Q: The target is the four helix bundle protein from Imperialibacter, and the binder is an antibody Fv with a heavy and a light chain, each numbered sequentially.
Target sequence: MKHNFEKLNIWQEAVDLAVEVCLEVDNSRNFALKDQLTRSSISVPSNIAEGCERQTPKEFSRFLNISGGSAGEVRTQLIIAKRINQIDESKADSLVDRYRKLSSQIYAFKKKLEV
Starting design: VH: QVQLVQSGAEVKKPGSSVKVSCKASGGTFRNYMIGWVRQAPGQGLEWVGSVLPSFGTANYARKFQGRVTITADKSSNIAYMELTSLRFEDTAVYYCARVPPDDWGGGIFWHGFAMDVWGQGTTVTVSS VL: QSALTQPPSASGSPGQSVTISCTGTYNEIGGYNFLSWYQQHAGKVPKLMIFEVNKRPSGVPDRFSGSKSGNTASLTVSGLQAEDEADYYCSSYRGALLIFVFGGGTKLTVL

Computed backbone of the complex, before any changes:
């Protein structure tokens, strides 16, 4: 049986993005990008899952805010990776767009929880 | 103070299956990655597979792909490793181990990926 | 099936320093800081000694240290003591792929 957070579209997209980012940077020769993008991309779905398991909307909202911060970090790191030619420009642009949309979705979902 | 307690030893025939359990005591599997590592007699440590419950999926060493299934039941705090089509060379001690995030209530952040707490091991003997 | 290479054995006398190497690829060692060392005494479960290349968990003596250069990581045991006689394993982790790789192990003998 799937956990409650596994049914959330924001979590599903966050996991898919984390996997794609980690696979993309695995071939990079830039240590800082590999290390930082791996850590940040994994944190996005981790905080969604943790927030969903908390019992109050206020706590869920707090973890969604942290997840959104991590998504912004990944987006920034992908833009940097593109500008220093460490990731294909087309792939970087696609991932950046998906993280921007995910950030908007996390924000919208968070707003529905806030009182 | 988390302890990982594994199910007892198993003696199995070739071609059969084994399912080893790993229960967290004094904590939960909530955001911990759970890894499974085996050690054949006189041999070194060999990674079998891992699951990160917050990803909802598991990954397996290539040599076990198709024969192993690793799951975690968050409601009972039990992780499982099932290995099918057992062979004599699958005779080993099977360990579970946890990989914690850096978590104390402010958020879930991943700094290291190390197996900090290990179960006591489960001996699986495959003999005819 | 191990991708990390360790010498099969190492030895030293009490009070000396011994260094155990662990060599892999860029994607295993050089490109990530997710490198750990485990100690295993005969008949016992493994114990984490070093994580993130050079960090010690609480309770691990400071005579255990780690480093890396390029695709080679090193565990150094200084002030060697009899209880340090054990098998030592390095391991690495590769991102969201949930992949761990162990070295073949090094038997450390205290002479």
């Amino acid at each position: 049986m799937k956990h409650n957070f596994e049914k959330l579209n924001i979590w599903q997209e966050a996991v898919d993005l984390a996997v794609e980012v980690c696979l993309e940077v695995d071939n990079s020769r830039n240590f800082a990008l590999k290390d930082q993008l791996t850590r940040s991309s994994i944190s996005v779905p981790s905080n969604i899952a943790e927030g969903c398991e908390r019992q109050t909307p206020k706590e869920f909202s707090r973890f969604l805010n942290i997840s959104g911060g991590s998504a912004g970090e990944v987006r920034t790191q992908l833009i940097i990776a593109k500008r220093i030619n460490q990731i294909d420009e087309s792939k970087a642009d696609s991932l950046v767009d998906r993280y921007r949309k995910l950030s908007s979705q996390i924000y919208a979902f968070k707003k529905k929880l806030e009182v | 103070q988390v302890q990982l307690v594994q199910s007892g030893a198993e003696v199995k025939k070739p071609g059969s299956s084994v399912k080893v359990s790993c229960k967290a005591s004094g904590g939960t599997f909530r955001n911990y990655m759970i890894g499974w590592v085996r050690q054949a007699p006189g041999q070194g440590l060999e990674w079998v597979g891992s699951v990160l419950p917050s990803f909802g999926t598991a990954n397996y060493a290539r040599k076990f792909q198709g024969r192993v299934t690793i799951t975690a039941d968050k409601s009972s705090n039990i992780a499982y490793m099932e290995l099918t089509s057992l062979r004599f060379e699958d005779t080993a001690v099977y360990y579970c181990a946890r990989v914690p995030p850096d978590d104390w209530g402010g958020g879930i952040f991943w700094h290291g990926f190390a197996m900090d707490v290990w179960g006591q091991g489960t001996t699986v003997t495959v003999s005819s | 099936q191990s991708a990390l290479t360790q010498p099969p054995s190492a030895s030293g006398s009490p009070g000396q320093s011994v260094t155990i190497s662990c060599t892999g690829t860029y994607n295993e060692i050089g490109g990530y800081n997710f490198l750990s060392w485990y100690q295993q005494h005969a008949g016992k479960v493994p114990k984490l000694m070093i994580f993130e290349v050079n960090k010690r968990p609480s309770g691990v003596p400071d005579r255990f240290s780690g480093s890396k250069s390029g695709n080679t990581a090193s565990l150094t045991v200084s002030g060697l003591q009899a209880e340090d006689e054990a098998d030592y394993y390095c391991s690495s982790y590769r991102g969201a792929l949930l992949i761990f790789v162990f070295g073949g192990g090094t038997k450390l003998t205290v002479l």
The structures and binding effects discussed here are computed, not measured; plausible as they may be, they remain predictions. The first variant carries two heavy-chain mutations: serine 54 to asparagine in CDR-H2 and glycine 105 to aspartate in CDR-H3. In the parent, Ser54 makes a hydrogen bond through its backbone to the target's Trp11, and Gly105 only grazes the target's Arg62. Does this variant lose or gain affinity relative to the parent?

A: It is predicted to lose affinity, so the parent stays as it is. The model gives no trustworthy placement for either new residue. Aspartate could in principle attract Arg62, but that possible charge pairing doesn't rescue the pair. Which mutation does the damage can't be told.

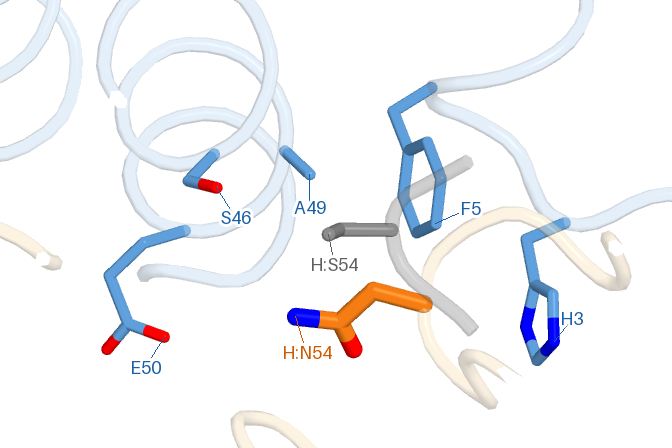
Heavy serine 54 to asparagine laid onto the parent's pose, with the old side chain gray, the new one orange and the target's His3, Phe5, Ser46, Ala49 and Glu50 blue. Only one of the repeated predictions is pictured each time, with dashes for its possible hydrogen bonds; only those that persist from model to model count as bonds in the text.

Q: Next, two more in CDR-H3: heavy glycine 106 to tyrosine and heavy isoleucine 108 to leucine. Gly106 lies lightly against Arg62, while Ile108 packs against the target's Ser46, Asn47 and Glu50 and hydrogen-bonds to Asn47 through its backbone. Is the pair harmful or helpful to the complex with the target?

A: Harmful, according to the prediction, and the parent is kept. The new contacts can't be read with any confidence. Isoleucine to leucine keeps the side chain greasy and about the same size, whereas glycine to tyrosine adds a large ring where there was no side chain. That bulk may be the problem, but the two weren't separated.

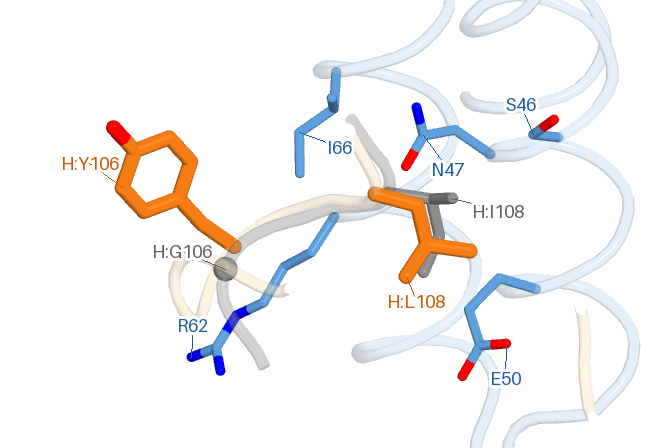
Heavy glycine 106 to tyrosine and isoleucine 108 to leucine, near the target's Ser46, Asn47, Glu50, Arg62 and Ile66.

Q: Then heavy proline 53 to asparagine in CDR-H2, with heavy glycine 107 to methionine in CDR-H3. Pro53 brushes the target's Phe5 and Glu6; Gly107 lightly meets Asn47, Phe63 and Ile66. Harmful or helpful?

A: Harmful, apparently, as far as the model can say. The parent is unchanged, and neither new side chain gets a dependable position. Asparagine is more polar than proline beside Phe5, and methionine is far bulkier than glycine. Either could contribute.

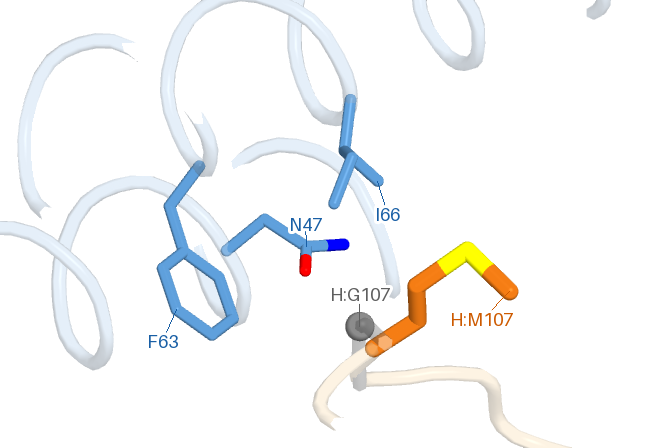
Heavy glycine 107 to methionine, with the target's Asn47, Phe63 and Ile66.

Q: Now the light chain: tyrosine 32 to asparagine in CDR-L1 and arginine 94 to glutamate in CDR-L3. Tyr32 hydrogen-bonds to the target's Asp26 and packs against Lys34. Arg94 forms a salt bridge with that same Asp26. Does the variant lose or gain affinity against the parent?

A: A loss of affinity is predicted, and both mutations are dropped. No reliable contacts emerge for the replacements. The likeliest reason is charge: glutamate is negative, like Asp26, so attraction would turn to repulsion. Asparagine also gives up tyrosine's ring, so the blame may be shared.

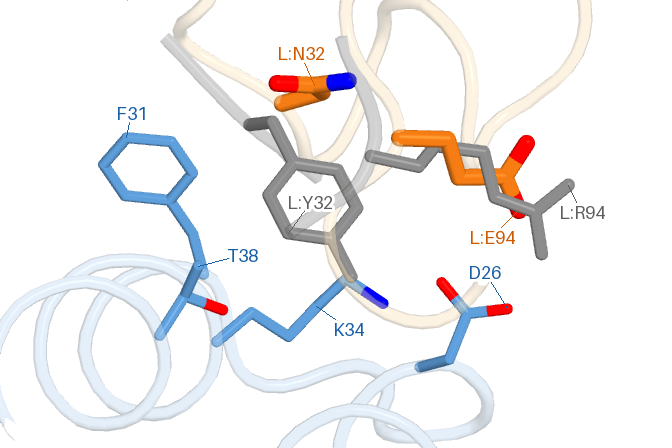
Light tyrosine 32 to asparagine and arginine 94 to glutamate laid onto the parent's pose, near the target's Asp26, Phe31, Lys34 and Thr38.

Q: Heavy phenylalanine 55 to histidine, in CDR-H2, comes with light tyrosine 32 to glutamine. Phe55 packs into a greasy patch of the target made by Val15, Ala18, Ile42 and Pro45; Tyr32 has the Asp26 and Lys34 contacts already described. Is this harmful or helpful to the complex?

A: Harmful, the model predicts, so the parent keeps both aromatic residues. Where the new side chains settle is unclear. Histidine is smaller and more polar than phenylalanine, which probably suits that hydrophobic patch poorly. Glutamine, like asparagine before it, can hydrogen-bond but has no ring to lay against Lys34.

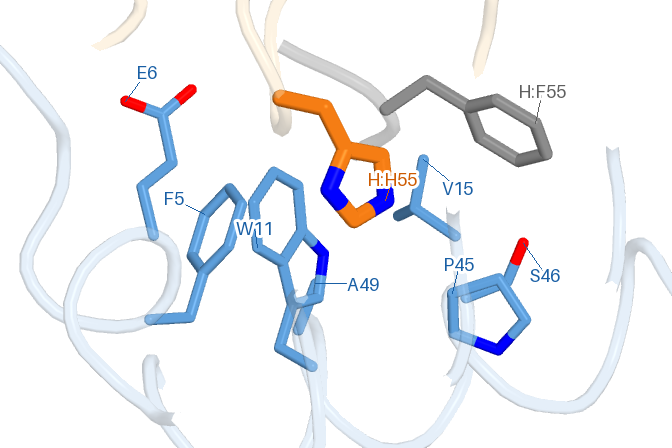
Heavy phenylalanine 55 to histidine laid onto the parent's pose, with the target's Phe5, Glu6, Trp11, Val15, Pro45, Ser46 and Ala49.

Q: What about heavy phenylalanine 113 to leucine in CDR-H3, together with light tyrosine 26 to glutamate in CDR-L1? Phe113 packs on the target's Ile42. Tyr26 packs on Arg29 and Lys34, and its side chain hydrogen-bonds to the backbone of Arg29. Harmful or helpful?

A: Harmful, it appears from the prediction; the parent stands. The contacts of the new residues remain unresolved. Glutamate's negative charge might be expected to please Arg29 and Lys34, yet the pair still ranks lower. Both mutations remove an aromatic ring, a plausible common cause.

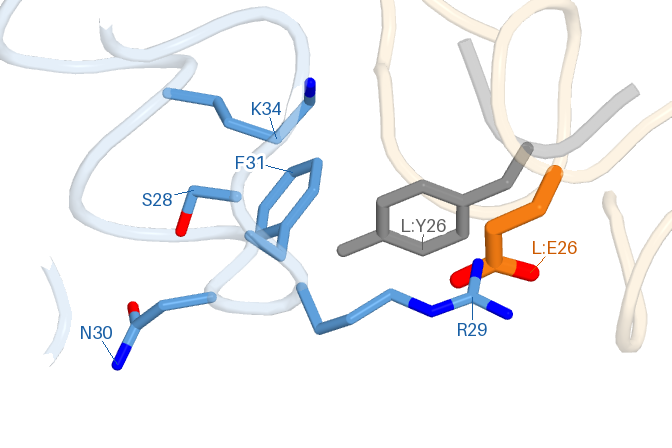
Light tyrosine 26 to glutamate laid onto the parent's pose, near the target's Ser28, Arg29, Asn30, Phe31 and Lys34.

Q: Heavy histidine 111 to glutamine, in CDR-H3, is paired with light phenylalanine 34 to valine, in CDR-L1. His111 hydrogen-bonds through its backbone to the target's Arg39, and Phe34 packs on Thr38 and Arg39. Does affinity go up or down relative to the parent?

A: Down, by the prediction, and the parent is retained. The modelled interface is too uncertain to list new contacts. Valine is much smaller than phenylalanine, so it probably covers less of Thr38 and Arg39. The histidine's known contact comes from its backbone, so what its side chain contributes is unclear.

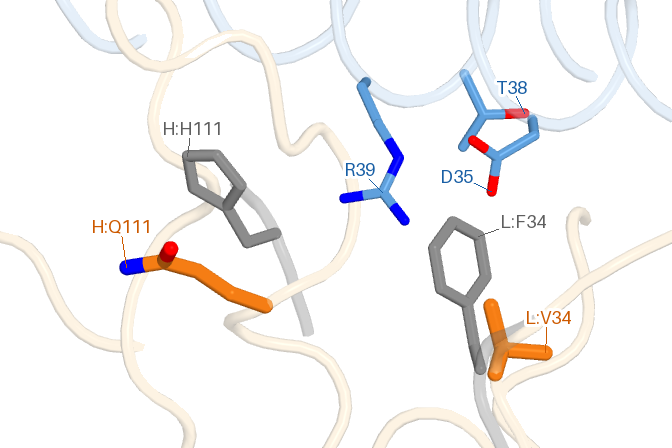
Heavy histidine 111 to glutamine and light phenylalanine 34 to valine laid onto the parent's pose, with the target's Asp35, Thr38 and Arg39.

Q: Suppose light Phe34 becomes leucine instead, alongside heavy glycine 107 to methionine once more. The parent contacts are the same: Phe34 on Thr38 and Arg39, Gly107 lightly on Asn47, Phe63 and Ile66. Is that harmful or helpful to the complex with the target?

A: Harmful again, on the model's reckoning, with nothing carried forward. The pose can't be trusted in detail. Leucine is larger than valine but still lacks the flat ring, and methionine at 107 has now appeared in two losing pairs. Neither mutation has been tested alone.

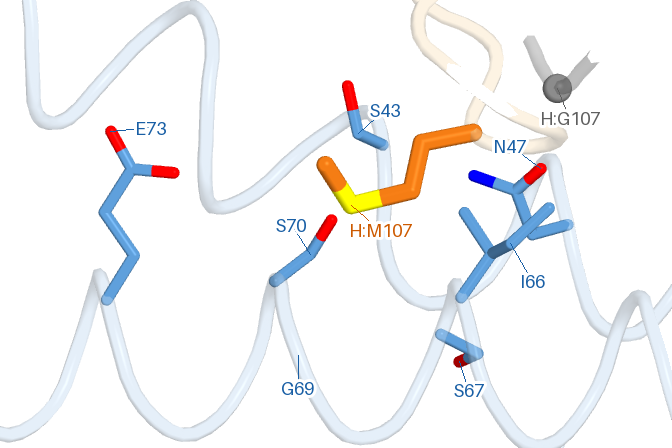
Heavy glycine 107 to methionine laid onto the parent's pose, near the target's Ser43, Asn47, Ile66, Ser67, Gly69, Ser70 and Glu73.

Q: Light phenylalanine 34 to histidine would keep a ring. It comes with heavy glycine 56 to threonine in CDR-H2, where Gly56 makes only slight contact with the target's Glu6 and Trp11. Harmful or helpful?

A: Harmful, apparently, in the prediction, and the parent is unchanged. No firm new contacts can be described. Histidine's ring is smaller and more polar than phenylalanine's, so being aromatic may not be enough at light 34. Threonine's added bulk at heavy 56 could matter too.

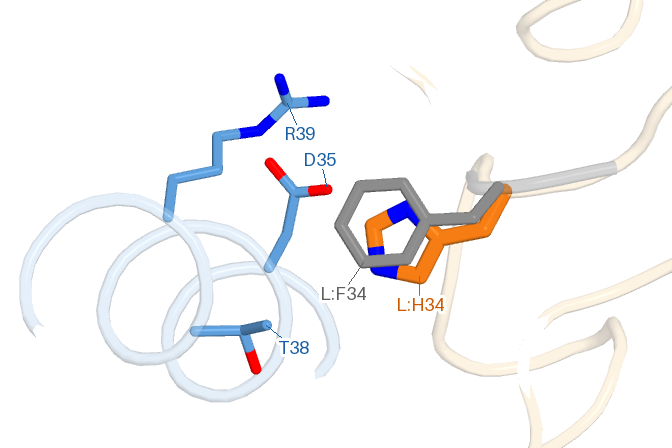
Light phenylalanine 34 to histidine laid onto the parent's pose, with the target's Asp35, Thr38 and Arg39.

Q: Heavy serine 54 to glutamate now joins light tyrosine 32 to arginine. Ser54 offers its backbone to Trp11; Tyr32 bonds to Asp26 and packs on Lys34. Does this variant gain or lose affinity?

A: It loses affinity, the model predicts, so serine and tyrosine remain. Neither replacement is placed convincingly. Arginine could attract Asp26, but it would also bring positive charge towards Lys34, and it has no aromatic ring. At heavy 54, a charged side chain has no evident partner.

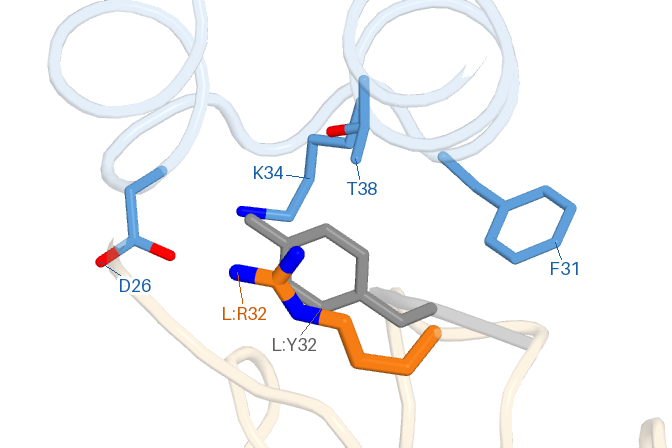
Light tyrosine 32 to arginine laid onto the parent's pose, near the target's Asp26, Phe31, Lys34 and Thr38.

Q: Next come heavy glycine 105 to tryptophan and light tyrosine 26 to leucine. Gly105 just reaches Arg62, while Tyr26 packs on Arg29 and Lys34 and bonds to the backbone of Arg29. Is the pair harmful or helpful to the complex?

A: Harmful, in the computed ranking, and the parent holds. The new contacts can't be pinned down. Leucine is hydrophobic but can't replace the side-chain hydrogen bond to Arg29, while glutamate earlier lacked the ring; tyrosine supplies both. Tryptophan's bulk at 105 is a second suspect.

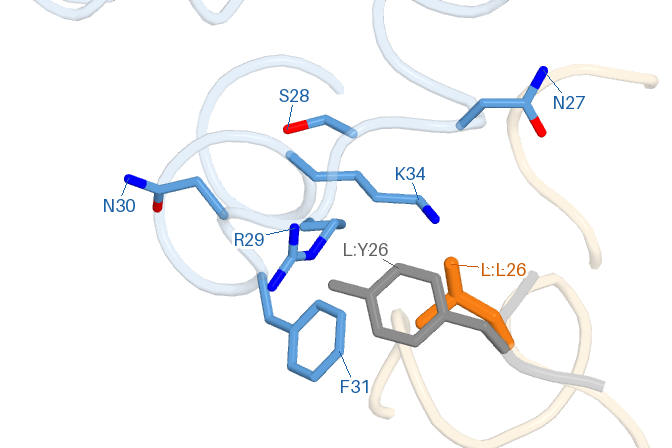
Light tyrosine 26 to leucine, with the target's Asn27, Ser28, Arg29, Asn30, Phe31 and Lys34.

Q: Heavy arginine 30 to isoleucine, in CDR-H1, is combined with heavy serine 54 to leucine. Arg30 forms a salt bridge with the target's Glu50 but also sits close to the like-charged Arg54. Ser54 has its backbone bond to Trp11. Harmful or helpful?

A: Helpful, apparently: a plain predicted improvement, so Ile30 and Leu54 enter the parent. Ile30 packs on Phe5, and Leu54 on Trp11, Pro45 and Ser46. Elsewhere, heavy Phe55 adds Val19, and heavy Lys74 gains packing and a salt bridge with Glu6. The hydrophobic contacts probably outweigh the lost salt bridge, though the pair can't be divided.

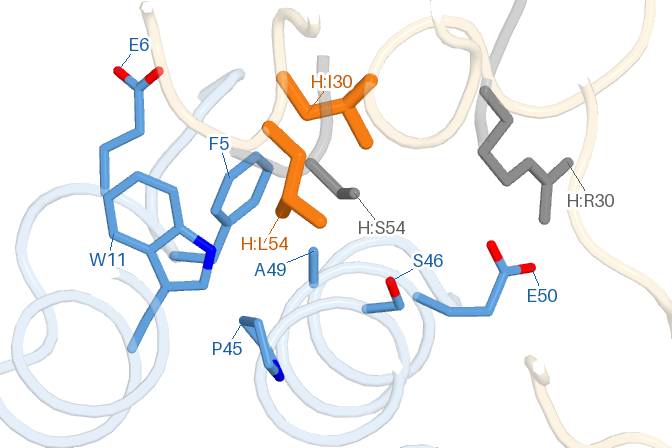
Heavy arginine 30 to isoleucine and serine 54 to leucine, near the target's Phe5, Glu6, Trp11, Pro45, Ser46, Ala49 and Glu50.

Q: From that new parent, heavy methionine 33 becomes leucine in CDR-H1, and heavy leucine 54 becomes alanine. Met33 has no steady contact with the target; Leu54 packs on Trp11, Pro45 and Ser46. Does the variant lose or gain affinity relative to the parent?

A: It gains affinity, by a large predicted margin, and both mutations are kept. Ala54 regains the backbone hydrogen bond to Trp11. Heavy Asn31 now packs on Ser46 and hydrogen-bonds to both its side chain and its backbone. Some packing goes: Phe55 leaves Val15 and Val19, and Lys74 no longer packs on Glu6. Perhaps the smaller alanine makes room for Asn31 at Ser46. Leu33 still has no steady target contact, so its share is unexplained.

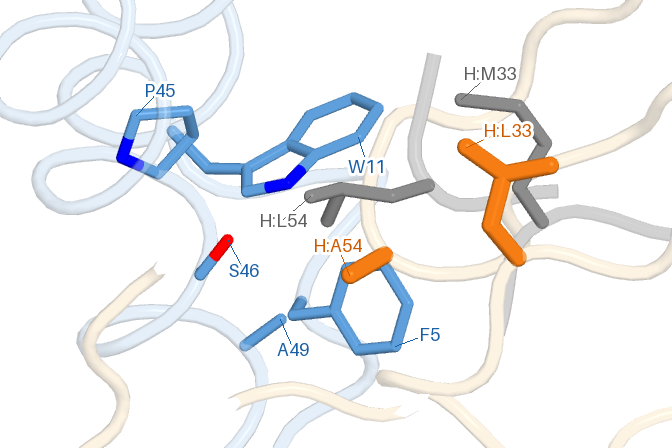
Heavy methionine 33 to leucine and leucine 54 to alanine, with the target's Phe5, Trp11, Pro45, Ser46 and Ala49.

Q: On top of those, heavy threonine 28 to serine in CDR-H1 and light leucine 97 to phenylalanine in CDR-L3. Thr28 packs on Glu50, and Leu97 packs on the target's Leu23. Is this harmful or helpful to the complex?

A: Helpful, by a plain predicted step, and both join the parent. Ser28 loses steady contact with the target, while Phe97 packs on Val19 instead of Leu23. Heavy Phe55 also regains Val15. Phenylalanine's larger hydrophobic surface is the likelier source of the gain, but no variant isolates it.

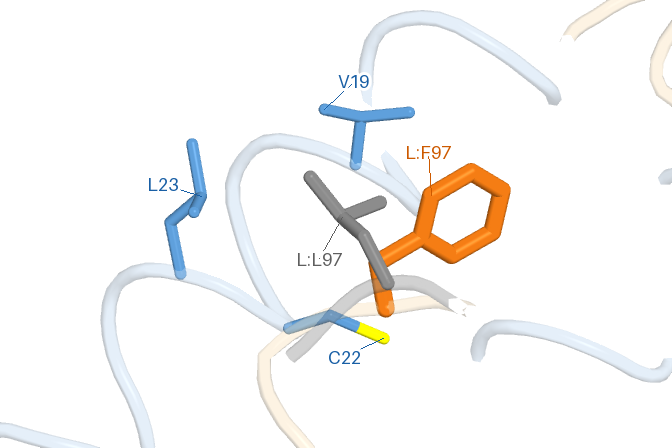
Light leucine 97 to phenylalanine, near the target's Val19, Cys22 and Leu23.

Q: Which design is the overall best, and how does it differ from the start?

A: This last variant is, and it is predicted to bind far better than the start. Its heavy chain has Ser28, Ile30, Leu33 and Ala54; its light chain has Phe97.
Final design: VH: QVQLVQSGAEVKKPGSSVKVSCKASGGSFINYLIGWVRQAPGQGLEWVGSVLPAFGTANYARKFQGRVTITADKSSNIAYMELTSLRFEDTAVYYCARVPPDDWGGGIFWHGFAMDVWGQGTTVTVSS VL: QSALTQPPSASGSPGQSVTISCTGTYNEIGGYNFLSWYQQHAGKVPKLMIFEVNKRPSGVPDRFSGSKSGNTASLTVSGLQAEDEADYYCSSYRGAFLIFVFGGGTKLTVL

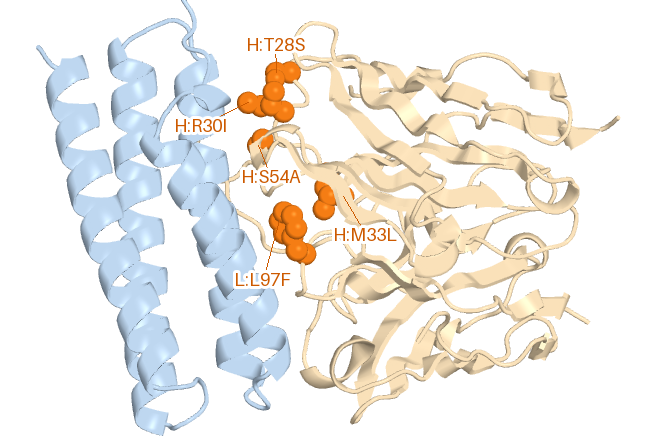
The whole final complex, with the target pale blue, the binder pale orange and the side chains that differ from the start shown as orange spheres.

Q: What does this target want from a binder?

A: The predictions favor aromatic, hydrophobic side chains over its greasy helical surface. Heavy Phe55 covers Val15, Ala18, Ile42 and Pro45, heavy Phe113 covers Thr38 and Ile42, and light Phe97 reaches Val19. Light Phe34 seems to need its full size and greasiness on Thr38 and Arg39, since valine, leucine and histidine all appear in losing pairs.

Around the target's Asp26, Arg29 and Lys34, they favor tyrosine at light 26 and 32, where a ring and a polar group work together. Light 94 should be positive to pair with Asp26. Heavy Lys74 likewise suits Glu6.

At heavy 54, small and nonpolar looks best: alanine sits in the strongest designs, leucine in an intermediate one, and asparagine and glutamate only in losing pairs. That leaves heavy Asn31 to bond with Ser46 and Glu50. Isoleucine suits heavy 30, where it finally packs on Ala49 and Glu53.

What to avoid is reversed charge facing Asp26, polar replacements for buried aromatics, and, more tentatively, bulk at heavy glycines 56, 105, 106 and 107. Every variant changed two residues at once, so these lessons rest on patterns across pairs, not on isolated effects.